Researcher: The target is a bacterial lipoyl-binding domain-containing protein, possibly just one domain of it: MSATTTATASADIVSNVWKLVTEIGAQVRQGDVLAVLESMKMELPVHAPATGTVAEVLVTEGQIVQEGDPLVVIATADEGPAPV

The starting binder is an antibody Fv, with its heavy chain (HC) and light chain (LC) each numbered sequentially: VH: QVQLVQSGAEVKKPGSSVKVSCKASGGTFSDYYIGWVRQAPGQGLEWVGSVDPDDGDTNYARKFQGRVTITADKSSNIAYMELTSLRFEDTAVYYCARRPSPHSGDSAVFNSGKLDVWGQGTTVTVSS VL: QSALTQPPSASGSPGQSVTISCTGTYNGVSGFYSVSWYQQHAGKVPKLMIFEVNKRPSGVPDRFSGSKSGNTASLTVSGLQAEDEADYYCSSIDYDEMTVVFGGGTKLTVL

A model of the two together, with the target as the first chain:
């Protein structure tokens, strides 16, 4: 186990995986582009939902994904209940 | 360098149709989408839609769905935009423009809004 | 629906810098990510000046620069010259509609 919590970036609509920008082990910040999907001939960037390390990449370039399909799993540090 | 040359001005009656052509000269449409943008007199730029010449798939702005058909013939390097059920509000200059695709090689990351080569425009006037 | 909002006009004197803003609100999976800017002189076709927020096509002077902060993109024209008098349009992707969208345009006047 690489971390106590994870966050998953998922497809919002049926799309083709045009380009993977990230890879397993990459350090990412919330908002970083992980992949680019294509739908209706338009690019559709997939952003990291949280800061952390890419633990899994669940798709390959050229794959068709459906709404809700998981794409990339981010292992987050235990951000804990530390309030601000 | 690639130039996009459009068909001549059109005067049409309400309820009719117009078909504007856009031909690549000095190059091909290879690895690009062809987009269409219009501009009504004194107004701003408005997206109409685009076509992928390789497979014929299109992207249409919602405002025009049901009235627009955008096609391309890759072998002749001509794209077409047909707009039906014309209204007075369709009076505009219609531009074609080259739009990056996954295969264009211009940007590895993204730029569907990078319209780098434009046709000269085709004036369509809808009047009684 | 999300739209790109530009000021209707901007002005400056020769040699000054002018900044034109373009503000959008996105719904969906991605933010205000890729922005292009077009220059259009009266009666002419639009010309691409900036793409991918801050990149210039070959042949565009380096006094044209772009930037973005949050949901606002900016075009800055430095060393303003008379030939910069034109309409300027920002453009991006509307991810709710999955189409290209243009701002309403800004008329730049050189005084």
């Amino acid at each position: 186990m690489s971390a106590t919590t994870t966050a998953t970036a998922s497809a919002d609509i049926v799309s083709n995986v045009w380009k993977l920008v990230t890879e397993i082990g990459a350090q990412v910040r919330q908002g970083d582009v992980l992949a680019v999907l294509e739908s209706m001939k338009m690019e559709l960037p997939v952003h990291a939902p949280a800061t952390g390390t890419v633990a899994e990449v669940l798709v390959t370039e050229g794959q068709i994904v459906q709404e809700g399909d998981p794409l990339v799993v981010i292992a987050t540090a235990d951000e804990g209940p530390a309030p601000v | 360098q690639v130039q996009l040359v459009q068909s001549g001005a059109e005067v049409k009656k309400p309820g009719s149709s117009v078909k504007v052509s856009c031909k690549a000269s000095g190059g091909t449409f290879s690895d690009y989408y062809i987009g269409w943008v219009r501009q009504a007199p004194g107004q701003g730029l408005e997206w109409v839609g685009s076509v992928d010449p390789d497979d014929g798939d299109t992207n249409y702005a919602r405002k025009f769905q049901g009235r627009v058909t955008i096609t391309a013939d890759k072998s002749s390097n001509i794209a077409y935009m047909e707009l039906t059920s014309l209204r007075f509000e369709d009076t505009a200059v219609y531009y074609c423009a080259r739009r990056p695709s996954p295969h264009s090689g211009d940007s590895a990351v993204f730029n569907s809004g990078k319209l780098d080569v434009w046709g000269q425009g085709t004036t369509v006037t809808v009047s009684s | 629906q999300s739209a790109l909002t530009q000021p209707p006009s901007a002005s400056g004197s020769p040699g000054q810098s002018v900044t034109i803003s373009c503000t959008g609100t996105y719904n969906g999976v991605s933010g205000f990510y890729s922005v292009s800017w077009y220059q259009q002189h009266a009666g002419k076709v639009p010309k691409l000046m900036i793409f991918e927020v801050n990149k210039r096509p070959s042949g565009v002077p380096d006094r044209f620069s772009g930037s973005k902060s949050g949901n606002t993109a900016s075009l800055t024209v430095s060393g303003l010259q008379a030939e910069d008098e034109a309409d300027y349009y920002c453009s991006s992707i509307d991810y709710d509609e999955m189409t290209v969208v243009f701002g309403g345009g800004t008329k730049l006047t050189v005084l």

How does it sit?

Modeller: All structures and outcomes here are computed predictions, and real binding may differ. HC Y33, D52, D55 and D57 surround the target's loop residue K41, with D52 and D55 forming salt bridges. HC CDR3 reaches target W18, K19, V33, V36 and E43, while LC Y33, Y95 and M98 cover a largely hydrophobic surface including target M42, L44 and P45.

Researcher: What does HC D55Q/LC Y95L do? D55 pairs with target K41, and Y95 rests on target L44 and P45.

Modeller: The modelled interaction gets much weaker, and no reliable pose emerges. Glutamine removes a charge beside the lysine and leucine removes an aromatic face, so either could be responsible.

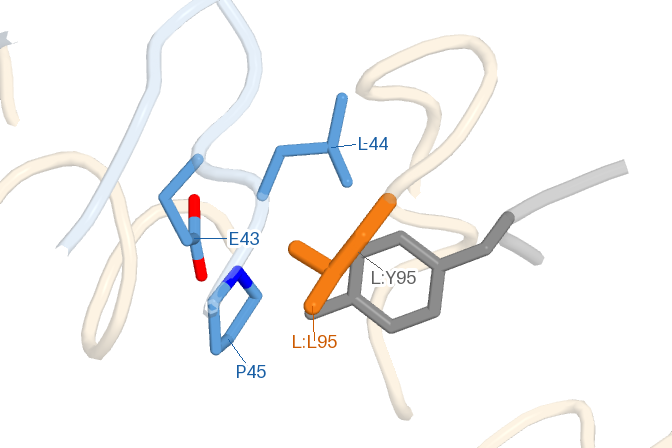
LC Y95L is overlaid on the parent pose near target E43, L44 and P45, with the old side chain gray, the new one orange and target residues blue. Only one of the repeated predictions is pictured each time, with dashes for its possible hydrogen bonds; some don't hold up in repeat predictions, and the text doesn't count them.

Researcher: And HC D52G/R99A/S107R with LC Y95W? D52 is another salt-bridge partner of target K41, R99 hydrogen-bonds to that lysine's backbone, S107 has no stable contact, and Y95 lies on target L44 and P45.

Modeller: This mutant is predicted to diminish binding, and its placement is uncertain. Stripping two partners from K41 is a plausible cause, though the other changes may contribute.

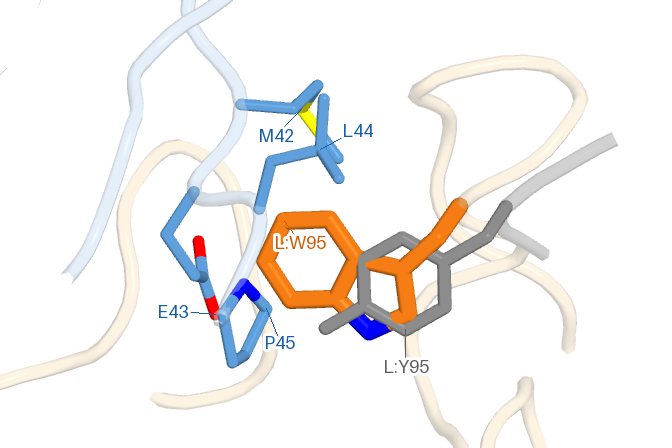
LC Y95W is overlaid on the parent pose beside target M42, E43, L44 and P45.

Researcher: Take HC Y33N/P102Y/S112K with LC D96Y. The three HC residues contact target K41, W18 and E43 respectively, while D96 has no lasting contact.

Modeller: Predicted binding falls sharply, leaving no trustworthy pose. A lysine near E43 sounds complementary, but three existing contacts are disturbed at once, and I can't separate their effects.

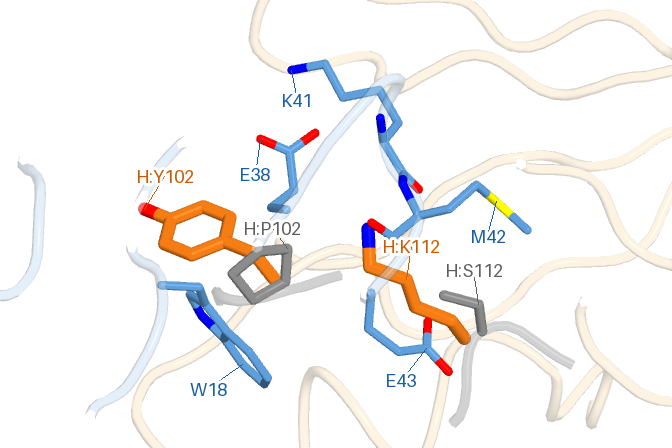
HC P102Y/S112K is overlaid on the parent pose with target W18, E38, K41, M42 and E43.

Researcher: What about LC G31S/I93K? G31 makes no consistent contact, and I93 only grazes target E43.

Modeller: The modelled interaction gets weaker, without a dependable pose. Lysine may fit poorly near the hydrophobic target M42 and L44, or the loop may need glycine's flexibility.

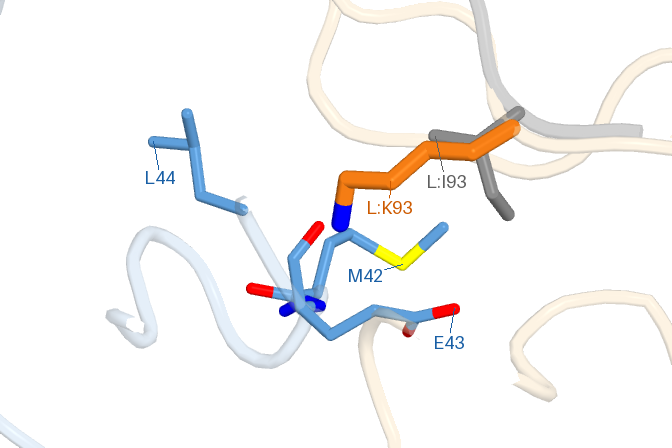
LC I93K is overlaid on the parent pose near target M42, E43 and L44.

Researcher: Suppose that same isoleucine, at the edge of target E43, changes alone, as LC I93L.

Modeller: That is predicted to diminish binding greatly, and again the pose is unresolved. So faint a contact doesn't explain it. Since both replacements accompany losses, isoleucine's branched shape may support LC CDR3.

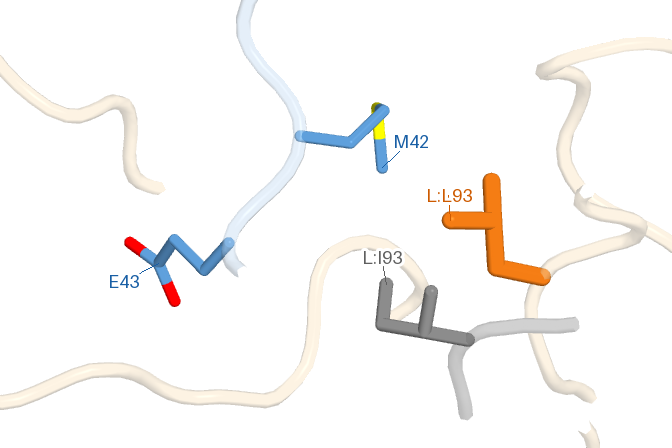
LC I93L is shown with target M42 and E43.

Researcher: How does LC V100Y fare? The valine just brushes target M42.

Modeller: Predicted binding is essentially unchanged, so the parent sequence stays. Tyrosine packs against M42, HC R99 gains a salt bridge to target E43, HC S112 packs on E43, and the HC P102 backbone bonds to target W18. Extra contacts need not add up to a gain.

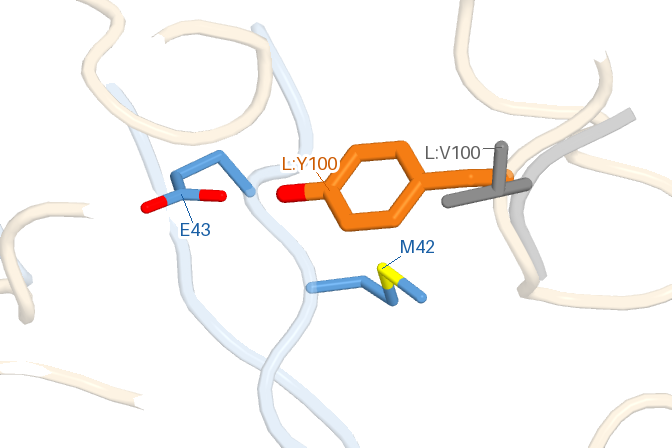
LC V100Y is shown beside target M42 and E43.

Researcher: Consider HC P102R/N111A. P102 sits against target W18, and N111 lightly touches target E43.

Modeller: The modelled interaction gets stronger, and this becomes the parent sequence. Both R102 and A111 pack on W18. HC R99 forms a salt bridge with E43, and HC V109 settles on target V21 and V36. Arginine can lie along a tryptophan ring, and a small alanine may let the loop move closer, but neither change can take the credit alone.

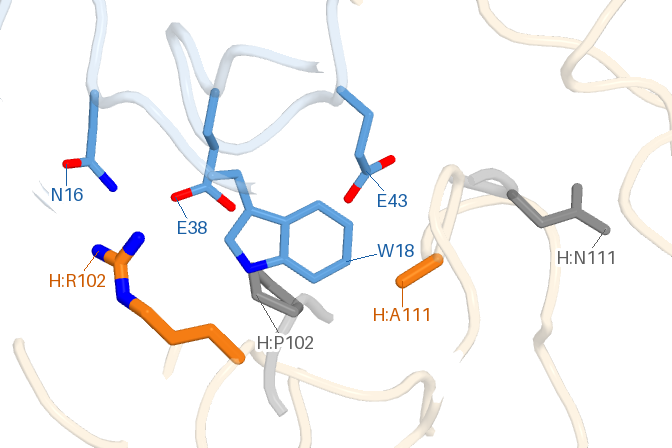
HC P102R/N111A is shown with target N16, W18, E38 and E43.

Researcher: What happens with HC Y33R/R99G? Y33 now hydrogen-bonds to target E38 and packs on K41, while R99 holds the target's K41 backbone and E43 side chain.

Modeller: A large loss of binding is predicted, with no convincing pose. The mutant probably suffers from losing the E43 salt bridge, from putting a positive charge beside K41, or both.

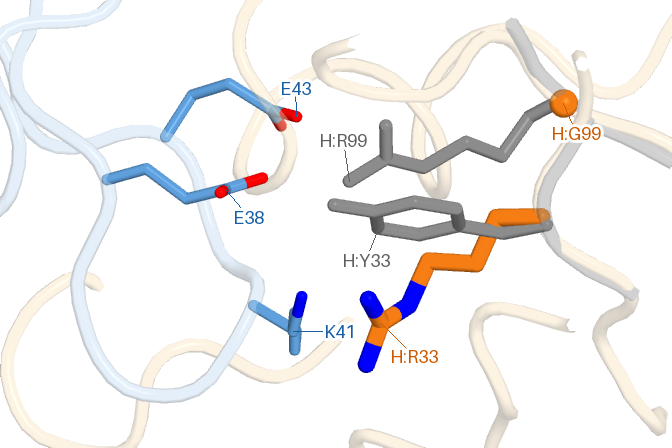
HC Y33R/R99G is overlaid on the parent pose around target E38, K41 and E43.

Researcher: And LC V100M? In this parent sequence, the valine packs against target M42.

Modeller: It is predicted to boost binding, so it is carried forward. Methionine keeps the M42 contact, and HC A111 gains a backbone hydrogen bond to target E43. A flexible hydrophobic chain may fit here better than valine or a rigid ring, although tyrosine was assessed in a different parent sequence.

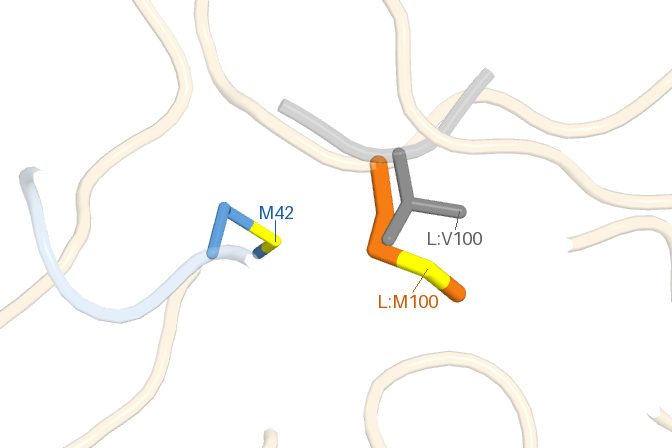
LC V100M is shown against target M42.

Researcher: What does HC Y33Q do by itself? The tyrosine bonds to target E38 and lies along K41.

Modeller: It makes the modelled interaction weaker. Glutamine hardly reaches K41. HC R102 gains a salt bridge to E38, but HC R99 loses its bridge to target E43 and HC W47 leaves target M42. The ring likely supports the lysine's hydrocarbon stem while its hydroxyl meets E38, a combination glutamine can't supply.

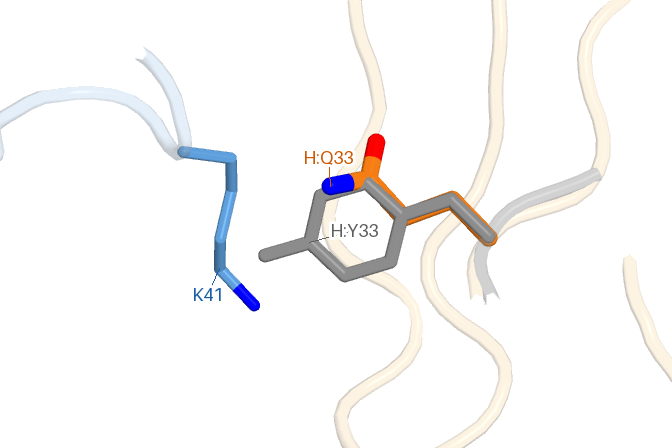
HC Y33Q is shown near target K41, with the parent binder overlaid on the new pose.

Researcher: How about HC Y33D/S101A? That replaces the same partner of target E38 and K41, plus a serine that skims target W18.

Modeller: Binding is expected to diminish greatly, and the mutant has no well-defined pose. Aspartate could pair with K41, but it lacks the ring and may repel E38. That fits the other Y33 replacements, though S101A could also matter.

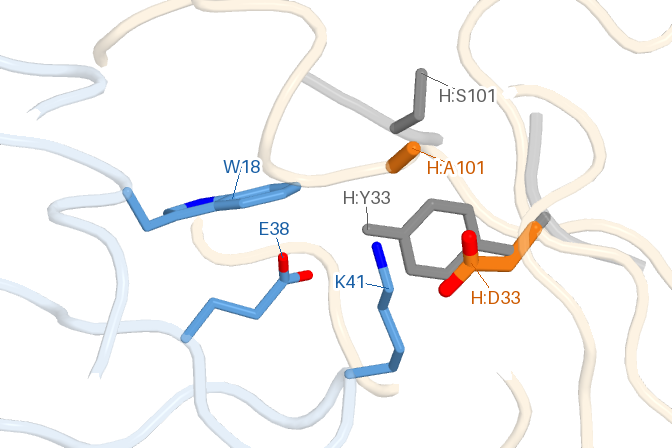
HC Y33D/S101A is overlaid on the parent pose with target W18, E38 and K41.

Researcher: Take HC S50L/S107D/S112F with LC Y33V. S50 has no regular contact, the S107 backbone bonds to target K19, S112 hydrogen-bonds to target E43, and LC Y33 packs on target V33 and H47.

Modeller: Together they are predicted to boost binding, giving a new parent sequence. L50 packs on target K41, and F112 packs on target M42 while keeping the backbone bond to E43. D107 and LC V33 retain only faint contacts. HC W47 and N59 stop packing on M42, and HC R99 releases the K41 backbone. Hydrophobic packing around K41 and M42 may outweigh those losses, but no single change is isolated.

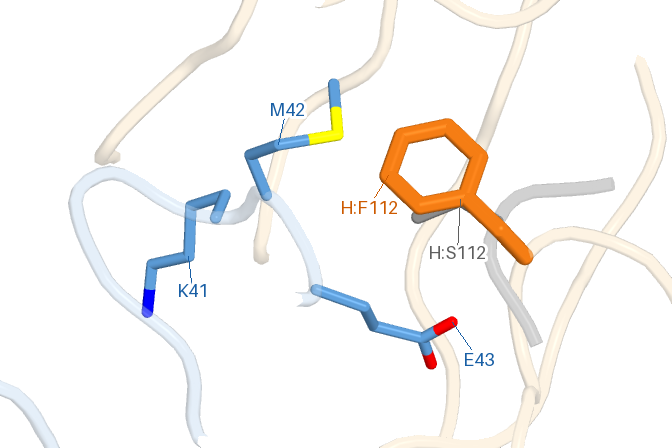
HC S112F is shown with target K41, M42 and E43.

Researcher: What about LC V29L, where valine makes only glancing contact with target H47?

Modeller: The modelled interaction stays about level, and the change isn't kept. Leucine packs on H47 and makes a backbone hydrogen bond to it, but this peripheral contact apparently adds little.

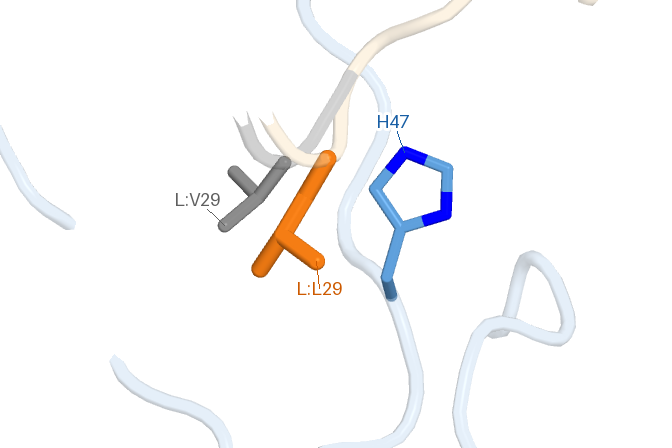
LC V29L is shown beside target H47.

Researcher: And HC S101L/LC V29I? The old residues lightly touch target W18 and H47, respectively.

Modeller: The modelled interaction gets far weaker. Neither new residue holds a contact. HC Y33 loses its packing on target E38, HC R99 its salt bridge to E38, and HC D106 its backbone bond to target K19. New packing by HC V109, HC F110 and LC M98 doesn't compensate. Leucine may displace HC CDR3, although V29I can't be excluded.

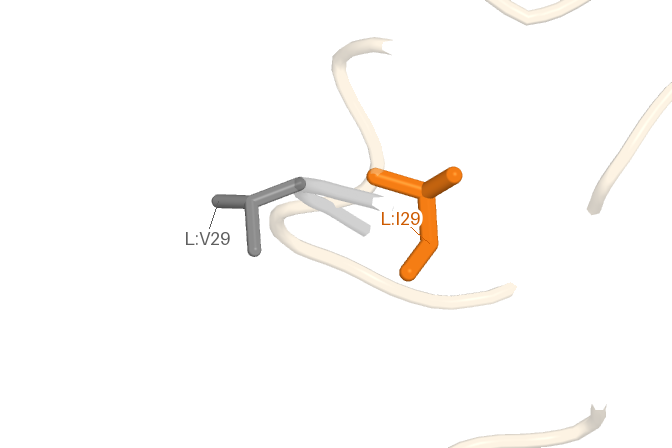
LC V29I is shown with no target residue close enough to be drawn.

Researcher: What does LC T99S do? The threonine is only just in contact with target M42.

Modeller: Predicted binding hardly moves, and the parent sequence stands. Serine touches M42 just as lightly, suggesting that threonine's methyl group contributes little.

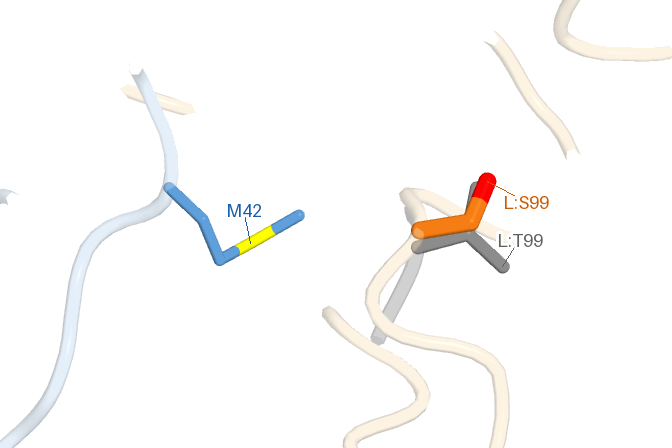
LC T99S is shown near target M42.

Researcher: Which design comes out best overall?

Modeller: The one carrying HC S50L/P102R/S107D/N111A/S112F and LC Y33V/V100M. Its modelled interaction is much stronger than the starting design's, and the predicted interface is moderately confident. Its sequence is: VH: QVQLVQSGAEVKKPGSSVKVSCKASGGTFSDYYIGWVRQAPGQGLEWVGLVDPDDGDTNYARKFQGRVTITADKSSNIAYMELTSLRFEDTAVYYCARRPSRHSGDDAVFAFGKLDVWGQGTTVTVSS VL: QSALTQPPSASGSPGQSVTISCTGTYNGVSGFVSVSWYQQHAGKVPKLMIFEVNKRPSGVPDRFSGSKSGNTASLTVSGLQAEDEADYYCSSIDYDEMTMVFGGGTKLTVL

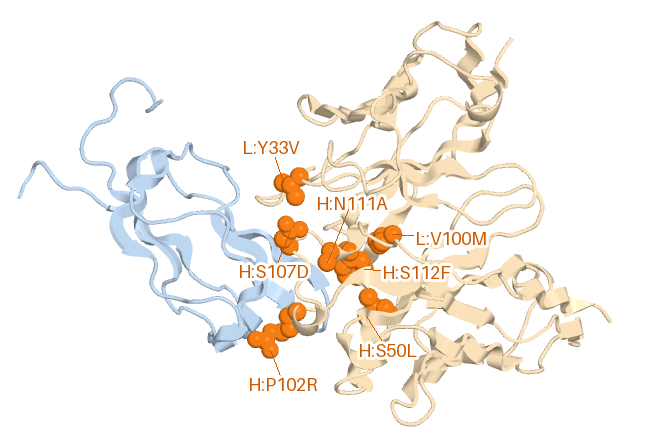
The final complex is shown with the target pale blue, the binder pale orange and side chains that differ from the start as orange spheres.

Researcher: So what does this target want from a binder?

Modeller: The predictions favor enclosing target K41, with HC D52 and D55 meeting its charge and HC Y33 and L50 lining its stem. Target E38 and E43 suit a positive partner at HC R99. Target M42 suits hydrophobic neighbours such as HC F112 and LC I93, M98 and M100.

They also favor HC R102 and a small A111 against target W18, HC CDR3 backbone bonds to target W18, K19 and E43, and aromatic cover from HC F110 on target V33, V36 and P45 and from LC Y95 on P45.

They argue against replacing HC Y33 or LC I93, even with leucine at the latter. With less certainty, since those changes came in groups, they argue against removing the charges around the K41 loop or altering HC S101 or LC Y95. Added contact at the rim, as with target H47, brings no predicted gain on its own.